Single edits to a nanobody against a nuclear transport factor 2 family protein

The target was a nuclear transport factor 2 family protein from Hyphomicrobiales, possibly a single domain of it.

Target sequence: MPMFEDQIWRSEERLWLEGPAAYGELLHELCVMVFPAPVGILQGDAIIESLRGVPRWQGVTMTDKLLREPNSDTAMLAYKAEGRRQGSPPYHAYCSSSYVRRGDRWQMTHHQQTPAG

Starting nanobody, numbered sequentially along the chain: QVQLVESGGGSVQAGGSLRLSCAASGSTISNYVIGWFRQAPGKEREGVAALNGNSGSTYYANSVKGRFTVSLDNAKNTVYLQMNSLKPEDTALYYCAAMSLVEGYFGYPQGYPYWGQGTQVTVSA

Predicted complex (target, then binder):
């Protein structure tokens, strides 16, 4: 399995657990995120600004993981997430993401969550 | 960190109206989805309405569509829930909650890290 797969999955995990600095490092400037109403479609500075002063998930477990490489510079992910916060029941969602290679780094270009209950 | 305080609860007769307020401090509402939830005795907490503080988009549970309206006063950093045509089944403890635009979903309380203390609404027949 290509060495970059582990880096991409670590990036996905960091985007659940870490805040604006990680997003600034890991998001492509054209990244689009899609969430159920009323959030809808997020892009640009709204993504990072929405995280300021917000606690992140304390843990995440990713199962049913799939990674596909349409070419050597593109990766697509699908997985089921369990997000955990102290004092709350777990959050479950099916997720999809895409990444592109930019030099020595992979940056997220798309992310979508579909709550699974 | 954002702190939320609800107010405006009380008792009304069926058919009446109330307006609830959710005042936020510590951060601007434009960074959040603000959700209204309610919990009746012996029932699970349920989503009622939500407002995207960034885009202004709103969402309503089917049971309240056409009767409840959520709105935002940016100057006061406050979200309102206007409740019209109230019914006895609307009786509940009402909460406002805030979540990041990145990780939220309307009907799922687990997506909301910040909660107010709740305000009681009682609708008598």
């Amino acid at each position: 399995m290509p060495m970059f797969e582990d880096q991409i999955w670590r990036s996905e995990e960091r985007l659940w657990l870490e805040g604006p600095a990680a997003y600034g490092e890991l998001l492509h400037e054209l990244c689009v995120m899609v969430f159920p109403a009323p959030v809808g479609i997020l892009q640009g500075d709204a993504i990072i600004e929405s995280l300021r002063g917000v606690p992140r998930w304390q843990g995440v477990t990713m199962t049913d993981k799939l990674l596909r490489e349409p070419n050597s510079d593109t990766a697509m992910l699908a997985y089921k997430a369990e997000g955990r916060r102290q004092g709350s029941p777990p959050y479950h969602a099916y997720c999809s993401s895409s990444y592109v290679r930019r030099g020595d780094r992979w940056q997220m270009t798309h992310h979508q969550q579909t709550p699974a209950g | 960190q954002v702190q939320l305080v609800e107010s405006g609860g009380g008792s009304v007769q069926a058919g009446g109206s109330l307006r609830l307020s959710c005042a936020a401090s510590g951060s601007t509402i434009s960074n959040y989805v603000i959700g209204w939830f309610r919990q009746a005795p012996g029932k699970e907490r349920e989503g009622v309405a939500a407002l995207n503080g960034n885009s202004g988009s709103t969402y309503y549970a089917n049971s309240v569509k056409g009767r409840f309206t959520v709105s935002l006063d940016n100057a006061k950093n406050t979200v309102y829930l206007q409740m019209n045509s109230l019914k006895p089944e609307d009786t509940a403890l009402y909460y406002c909650a805030a979540m990041s635009l990145v990780e939220g979903y309307f009907g799922y309380p687990q997506g909301y890290p910040y909660w107010g203390q709740g305000t009681q609404v009682t609708v008598s027949a």

Every structure and every effect on binding described here came from computation, not from experiment.

Relative to the starting nanobody, Y to S at position 112 in CDR3 made the predicted interaction weaker. Y112 had no stable contact with the target, and the variant could not be placed on it with confidence, so contacts did not explain the loss. The ring may have supported the loop's shape. The edit was dropped.

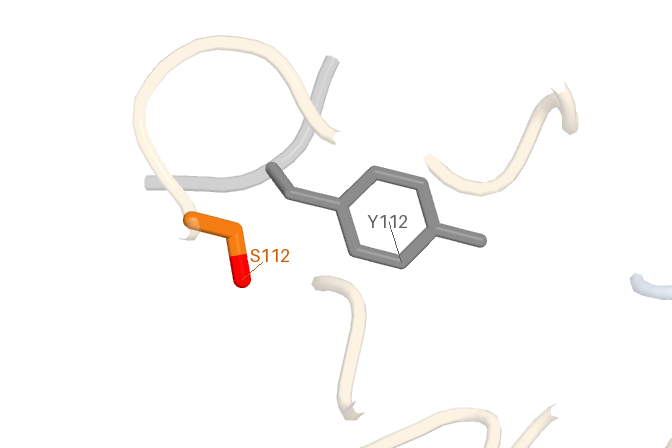
Y to S at position 112, with the old side chain gray and the new one orange; target residues, blue in these close-ups, are too distant to be drawn here. In every panel, a dashed line is a polar contact in that particular model; some don't hold up in repeat predictions, and the text doesn't count them.

Against the target, the variant with Y to F at position 114 in CDR3 was predicted to perform far better than the parent sequence. Y114 had hydrogen-bonded to the backbone of target G53 and rested on P55. F114 gave up that bond and lay against both V54 and P55, suggesting that this loop rewarded nonpolar contact more than a hydroxyl. Binder E103 also shifted, losing its salt bridge to target R85 while gaining contact with F35 and a hydrogen bond to Q113. This variant became the parent sequence.

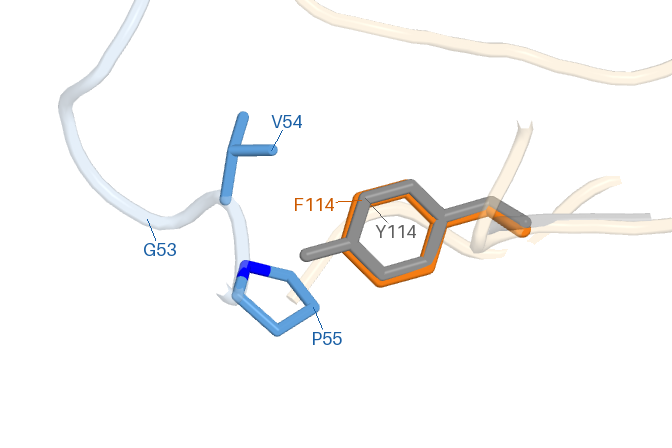
Y to F at position 114, with target G53, V54 and P55.

E to W at position 103 in CDR3, when compared with the parent sequence, produced much looser predicted binding. E103 had formed a salt bridge with target R56, hydrogen-bonded to W57 and Q113, and touched F35. No reliable binding geometry emerged for the variant. A bulky, uncharged ring probably could not replace that polar network, and E103 stayed.

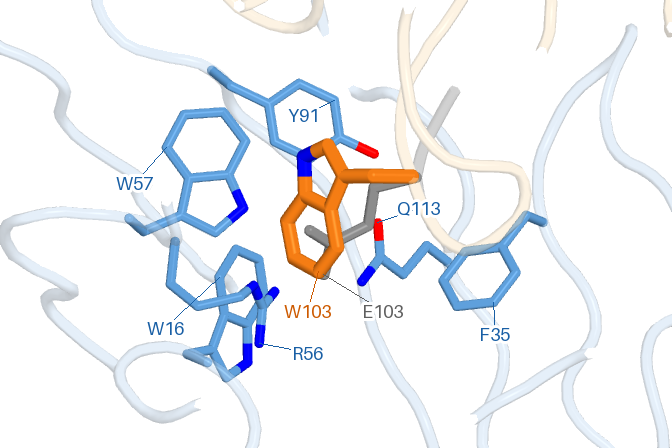
E to W at position 103, with target residues including F35, R56, W57 and Q113.

What A to P at position 50 in CDR2 produced was weaker predicted binding. Both residues sat against target P38. Binder L101 and F106 gained contacts along that target loop, but V33 lost P38, and E103 lost F35 and its hydrogen bond to Q113. Proline's constrained backbone may have displaced its neighbours, and the edit was discarded.

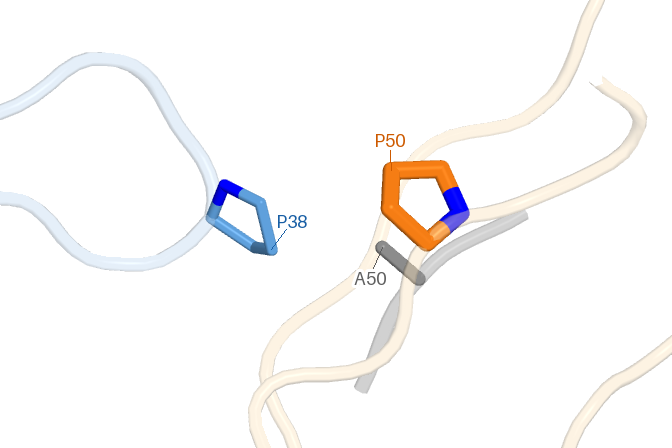
A to P at position 50, with target P38.

Relative to the parent sequence, E to Q at position 103 made the modelled interaction much weaker. Glutamine, similar in size but neutral, hydrogen-bonded to target R85 and the backbone of P55 in place of the glutamate's contacts with R56, W57, Q113 and F35. Binder Y105 also lost its hold on target Y91. Together with the tryptophan result, this suggested that the site needed the negative charge itself, so E103 was retained.

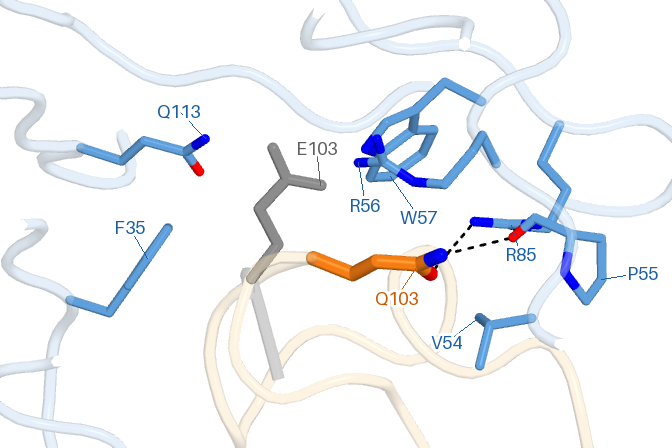
E to Q at position 103, with target residues including P55, R56, W57, R85 and Q113.

The variant with V to S at position 102 in CDR3 was predicted to perform far worse than the parent sequence. V102 had nestled against target F35 and L51, whereas serine hydrogen-bonded to target S50. Binder S100 lost its own bonds to S50, and L101 lost target L42. The new bond apparently did not make up for leaving a hydrophobic patch uncovered, and valine stayed.

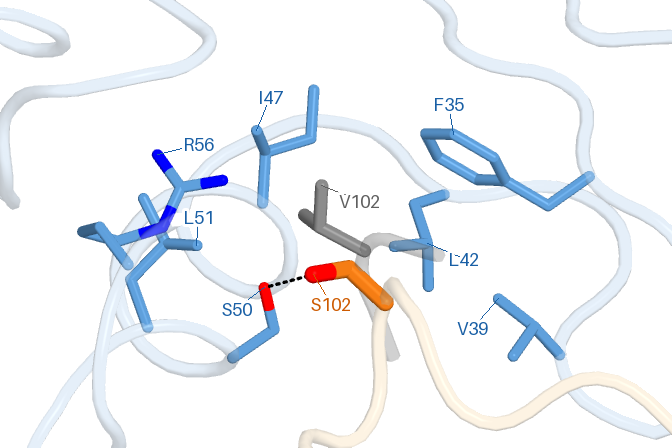
V to S at position 102, with target residues including F35, S50 and L51.

Y to F at position 105 in CDR3 produced tighter predicted binding than the parent sequence. Y105 had touched target F35, P36, Y91 and P115 and hydrogen-bonded to Y91. F105 kept P36, Y91 and P115 without the bond or the F35 contact. Among prolines and aromatic rings, the hydroxyl may have cost more to bury than its bond returned. The edit was carried forward alongside F114.

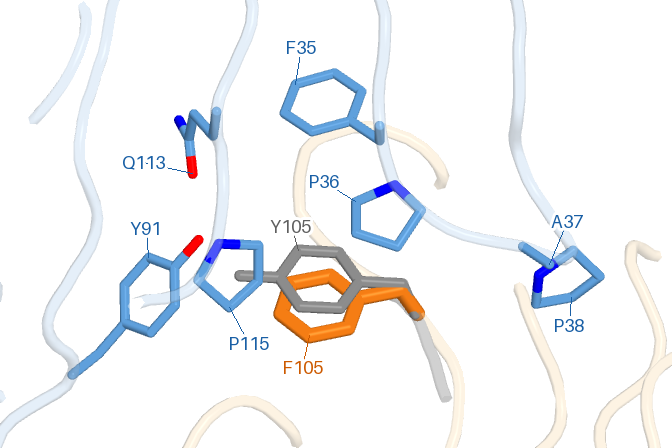
Y to F at position 105, with target residues including F35, P36, Y91 and P115.

What G to I at position 111 in CDR3 produced was stronger predicted binding. Glycine had offered only a backbone hydrogen bond to target R85. Isoleucine preserved it and added a side chain against target W57 and Y91, while binder V102 reached target I47. Covering those aromatic rings seemed to outweigh the loss of the bonds from binder S100 to target S50 and of the contact from binder Y108 to Y91. I111 joined the parent sequence.

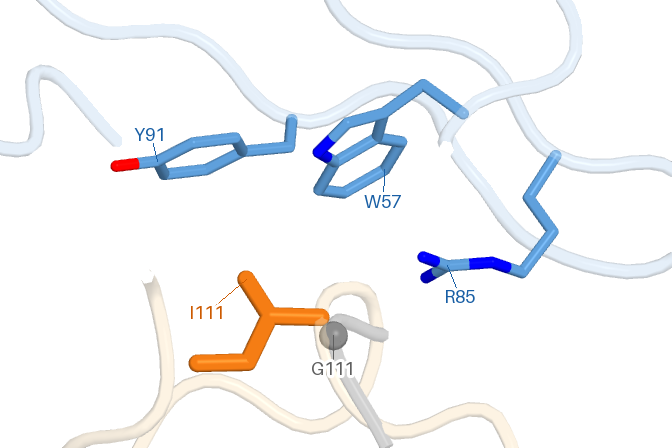
G to I at position 111, with target W57, R85 and Y91.

Relative to the parent sequence, L to P at position 101 in CDR3 made the predicted interaction much weaker. L101 had leaned on target L42 and S50, with a backbone hydrogen bond to S50. Proline kept only a contact with S50, and neighbouring binder V102 lost target M33. Proline's shorter reach and missing backbone NH could both have contributed. Leucine was kept.

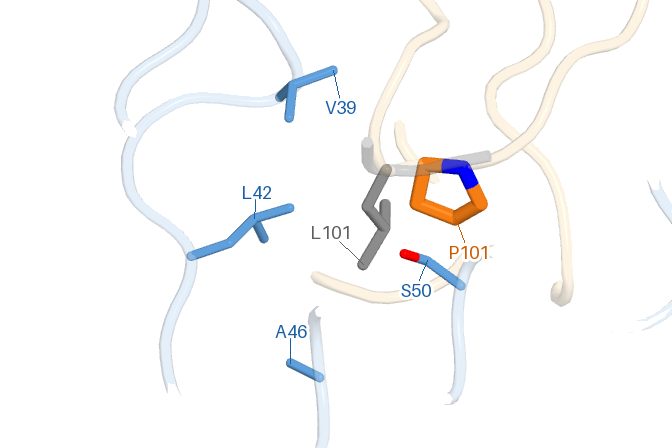
L to P at position 101, with target residues including L42 and S50.

Against the target, the variant with V to L at position 102 was expected to perform worse than the parent sequence. Valine by then touched target M33, F35, I47 and L51. Leucine kept F35 and L51 but exchanged M33 and I47 for Y23, L42 and S50, while binder S100 and L101 lost contacts. The larger side chain probably crowded the site despite being hydrophobic, and it was not adopted.

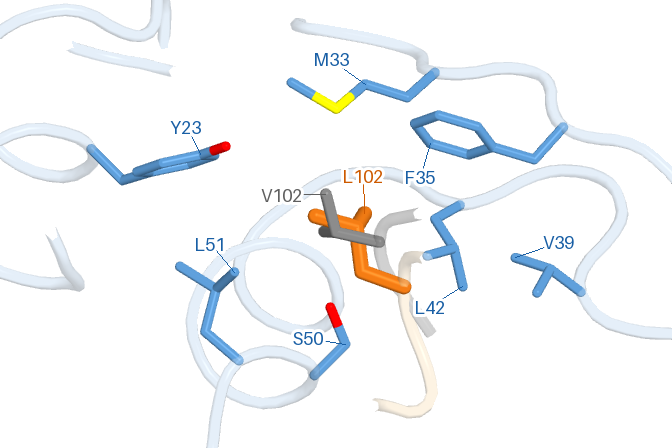
V to L at position 102, with target residues including Y23, M33, F35, L42 and L51.

V to A at position 102, when compared with the parent sequence, produced much looser modelled binding. Alanine retained target L51 and made a backbone hydrogen bond to S50, but no longer reached M33, F35 or I47. Binder E103 also lost its nonpolar contact with target W57. With serine and leucine, this pointed to a hydrophobic pocket sized for valine, where underfilling cost more than overfilling. V102 remained.

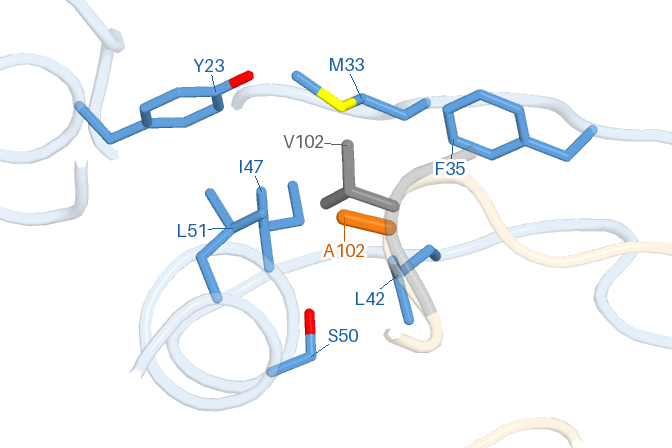
V to A at position 102, with target residues including M33, F35, I47, S50 and L51.

What F to I at position 105 produced was essentially unaltered predicted binding. Isoleucine kept the ring's contacts with target P36 and P115 and traded Y91 for F35. The position appeared to favor a nonpolar side chain without requiring an aromatic one. The parent sequence kept F105.

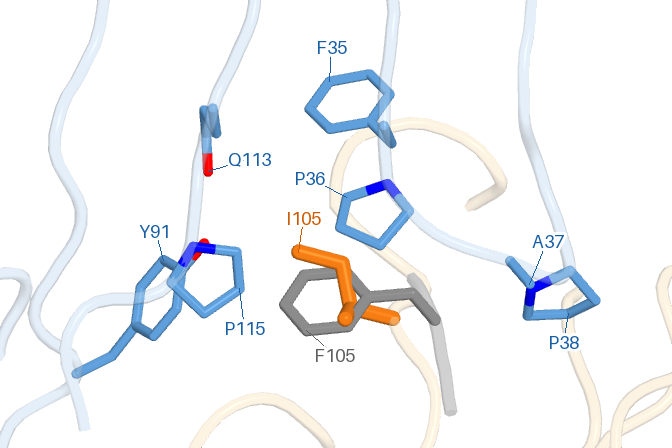
F to I at position 105, with target residues including F35, P36, Y91 and P115.

Relative to the parent sequence, Y to I at position 59 in CDR2 made the predicted interaction neither stronger nor weaker. Tyrosine had rested on target A37, and isoleucine touched both A37 and P38. Either seemed adequate to cover this small nonpolar surface, and Y59 stayed.

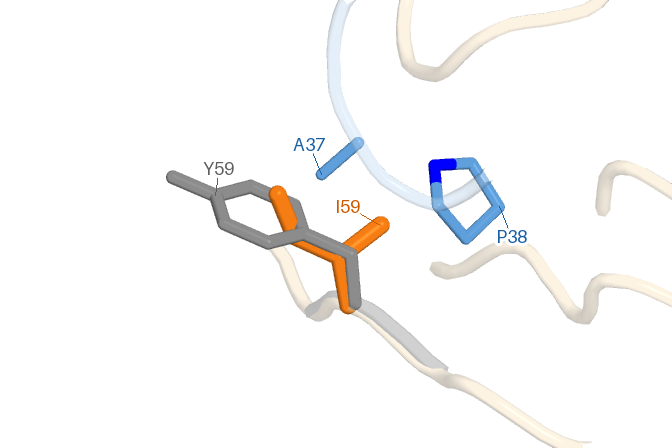
Y to I at position 59, with target A37 and P38.

The variant with T to N at position 58 in CDR2 was predicted to perform on par with the parent sequence. Both side chains only grazed target P38, so the polar swap probably had little to act on. It was not carried forward.

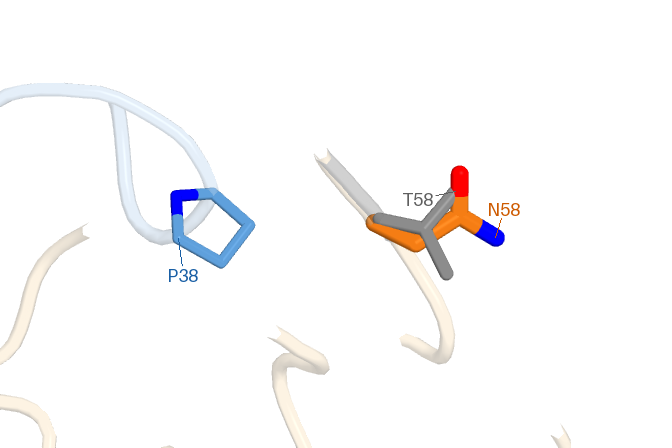
T to N at position 58, with target P38.

F to M at position 114 produced predicted binding about equivalent to that of the parent sequence. Methionine covered target V54 and P55 as phenylalanine had, and new contacts from binder Q1 to target P55 and from V102 to target Y23 brought no clear gain. Nonpolar coverage again seemed to matter more than a ring. F114 was retained.

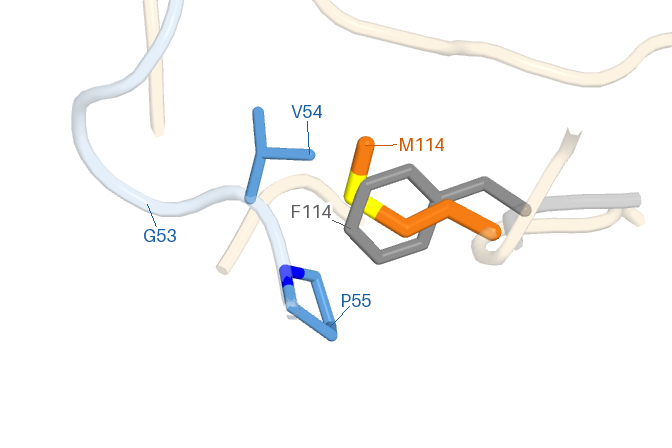
F to M at position 114, with target G53, V54 and P55.

The best design combined Y to F at position 105, G to I at position 111 and Y to F at position 114, all in CDR3. It was predicted to bind far better than the starting nanobody, with a confidently modelled interface.

Final sequence: QVQLVESGGGSVQAGGSLRLSCAASGSTISNYVIGWFRQAPGKEREGVAALNGNSGSTYYANSVKGRFTVSLDNAKNTVYLQMNSLKPEDTALYYCAAMSLVEGFFGYPQIYPFWGQGTQVTVSA

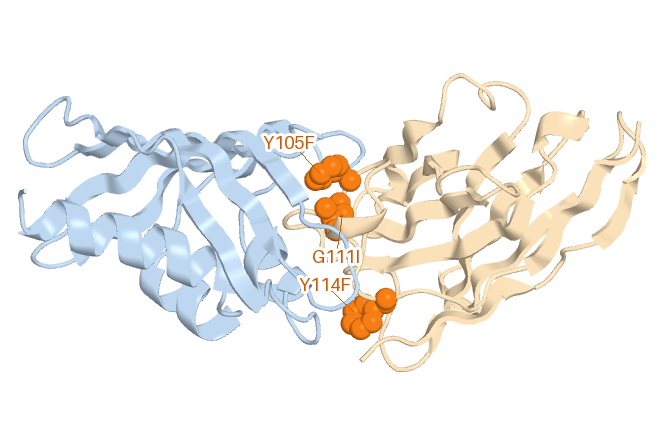
The final complex, with the target pale blue, the binder pale orange and the side chains that differ from the start as orange spheres.

For this target, the predictions favored a largely hydrophobic CDR3 around a charged anchor. That anchor was glutamate at binder position 103, paired with target R56 and hydrogen-bonded to W57 and Q113. Beside it, they favored valine at 102, against target M33, F35, I47 and L51, and leucine at 101, on L42 and S50. Nonpolar side chains were preferred at 105 (F or I, on target P36 and P115), at 111 (I, on W57 and Y91) and at 114 (F or M, on V54 and P55). CDR2 covered target A37 and P38 and tolerated the edits tried at 58 and 59.

The predictions argued against removing the charge at 103, shrinking or enlarging the side chain at 102, and placing proline at 50 or 101. They also disfavored tyrosine at 105 and 114, despite its hydrogen bonds, and serine in place of Y112, even though that tyrosine made no lasting contact with the target.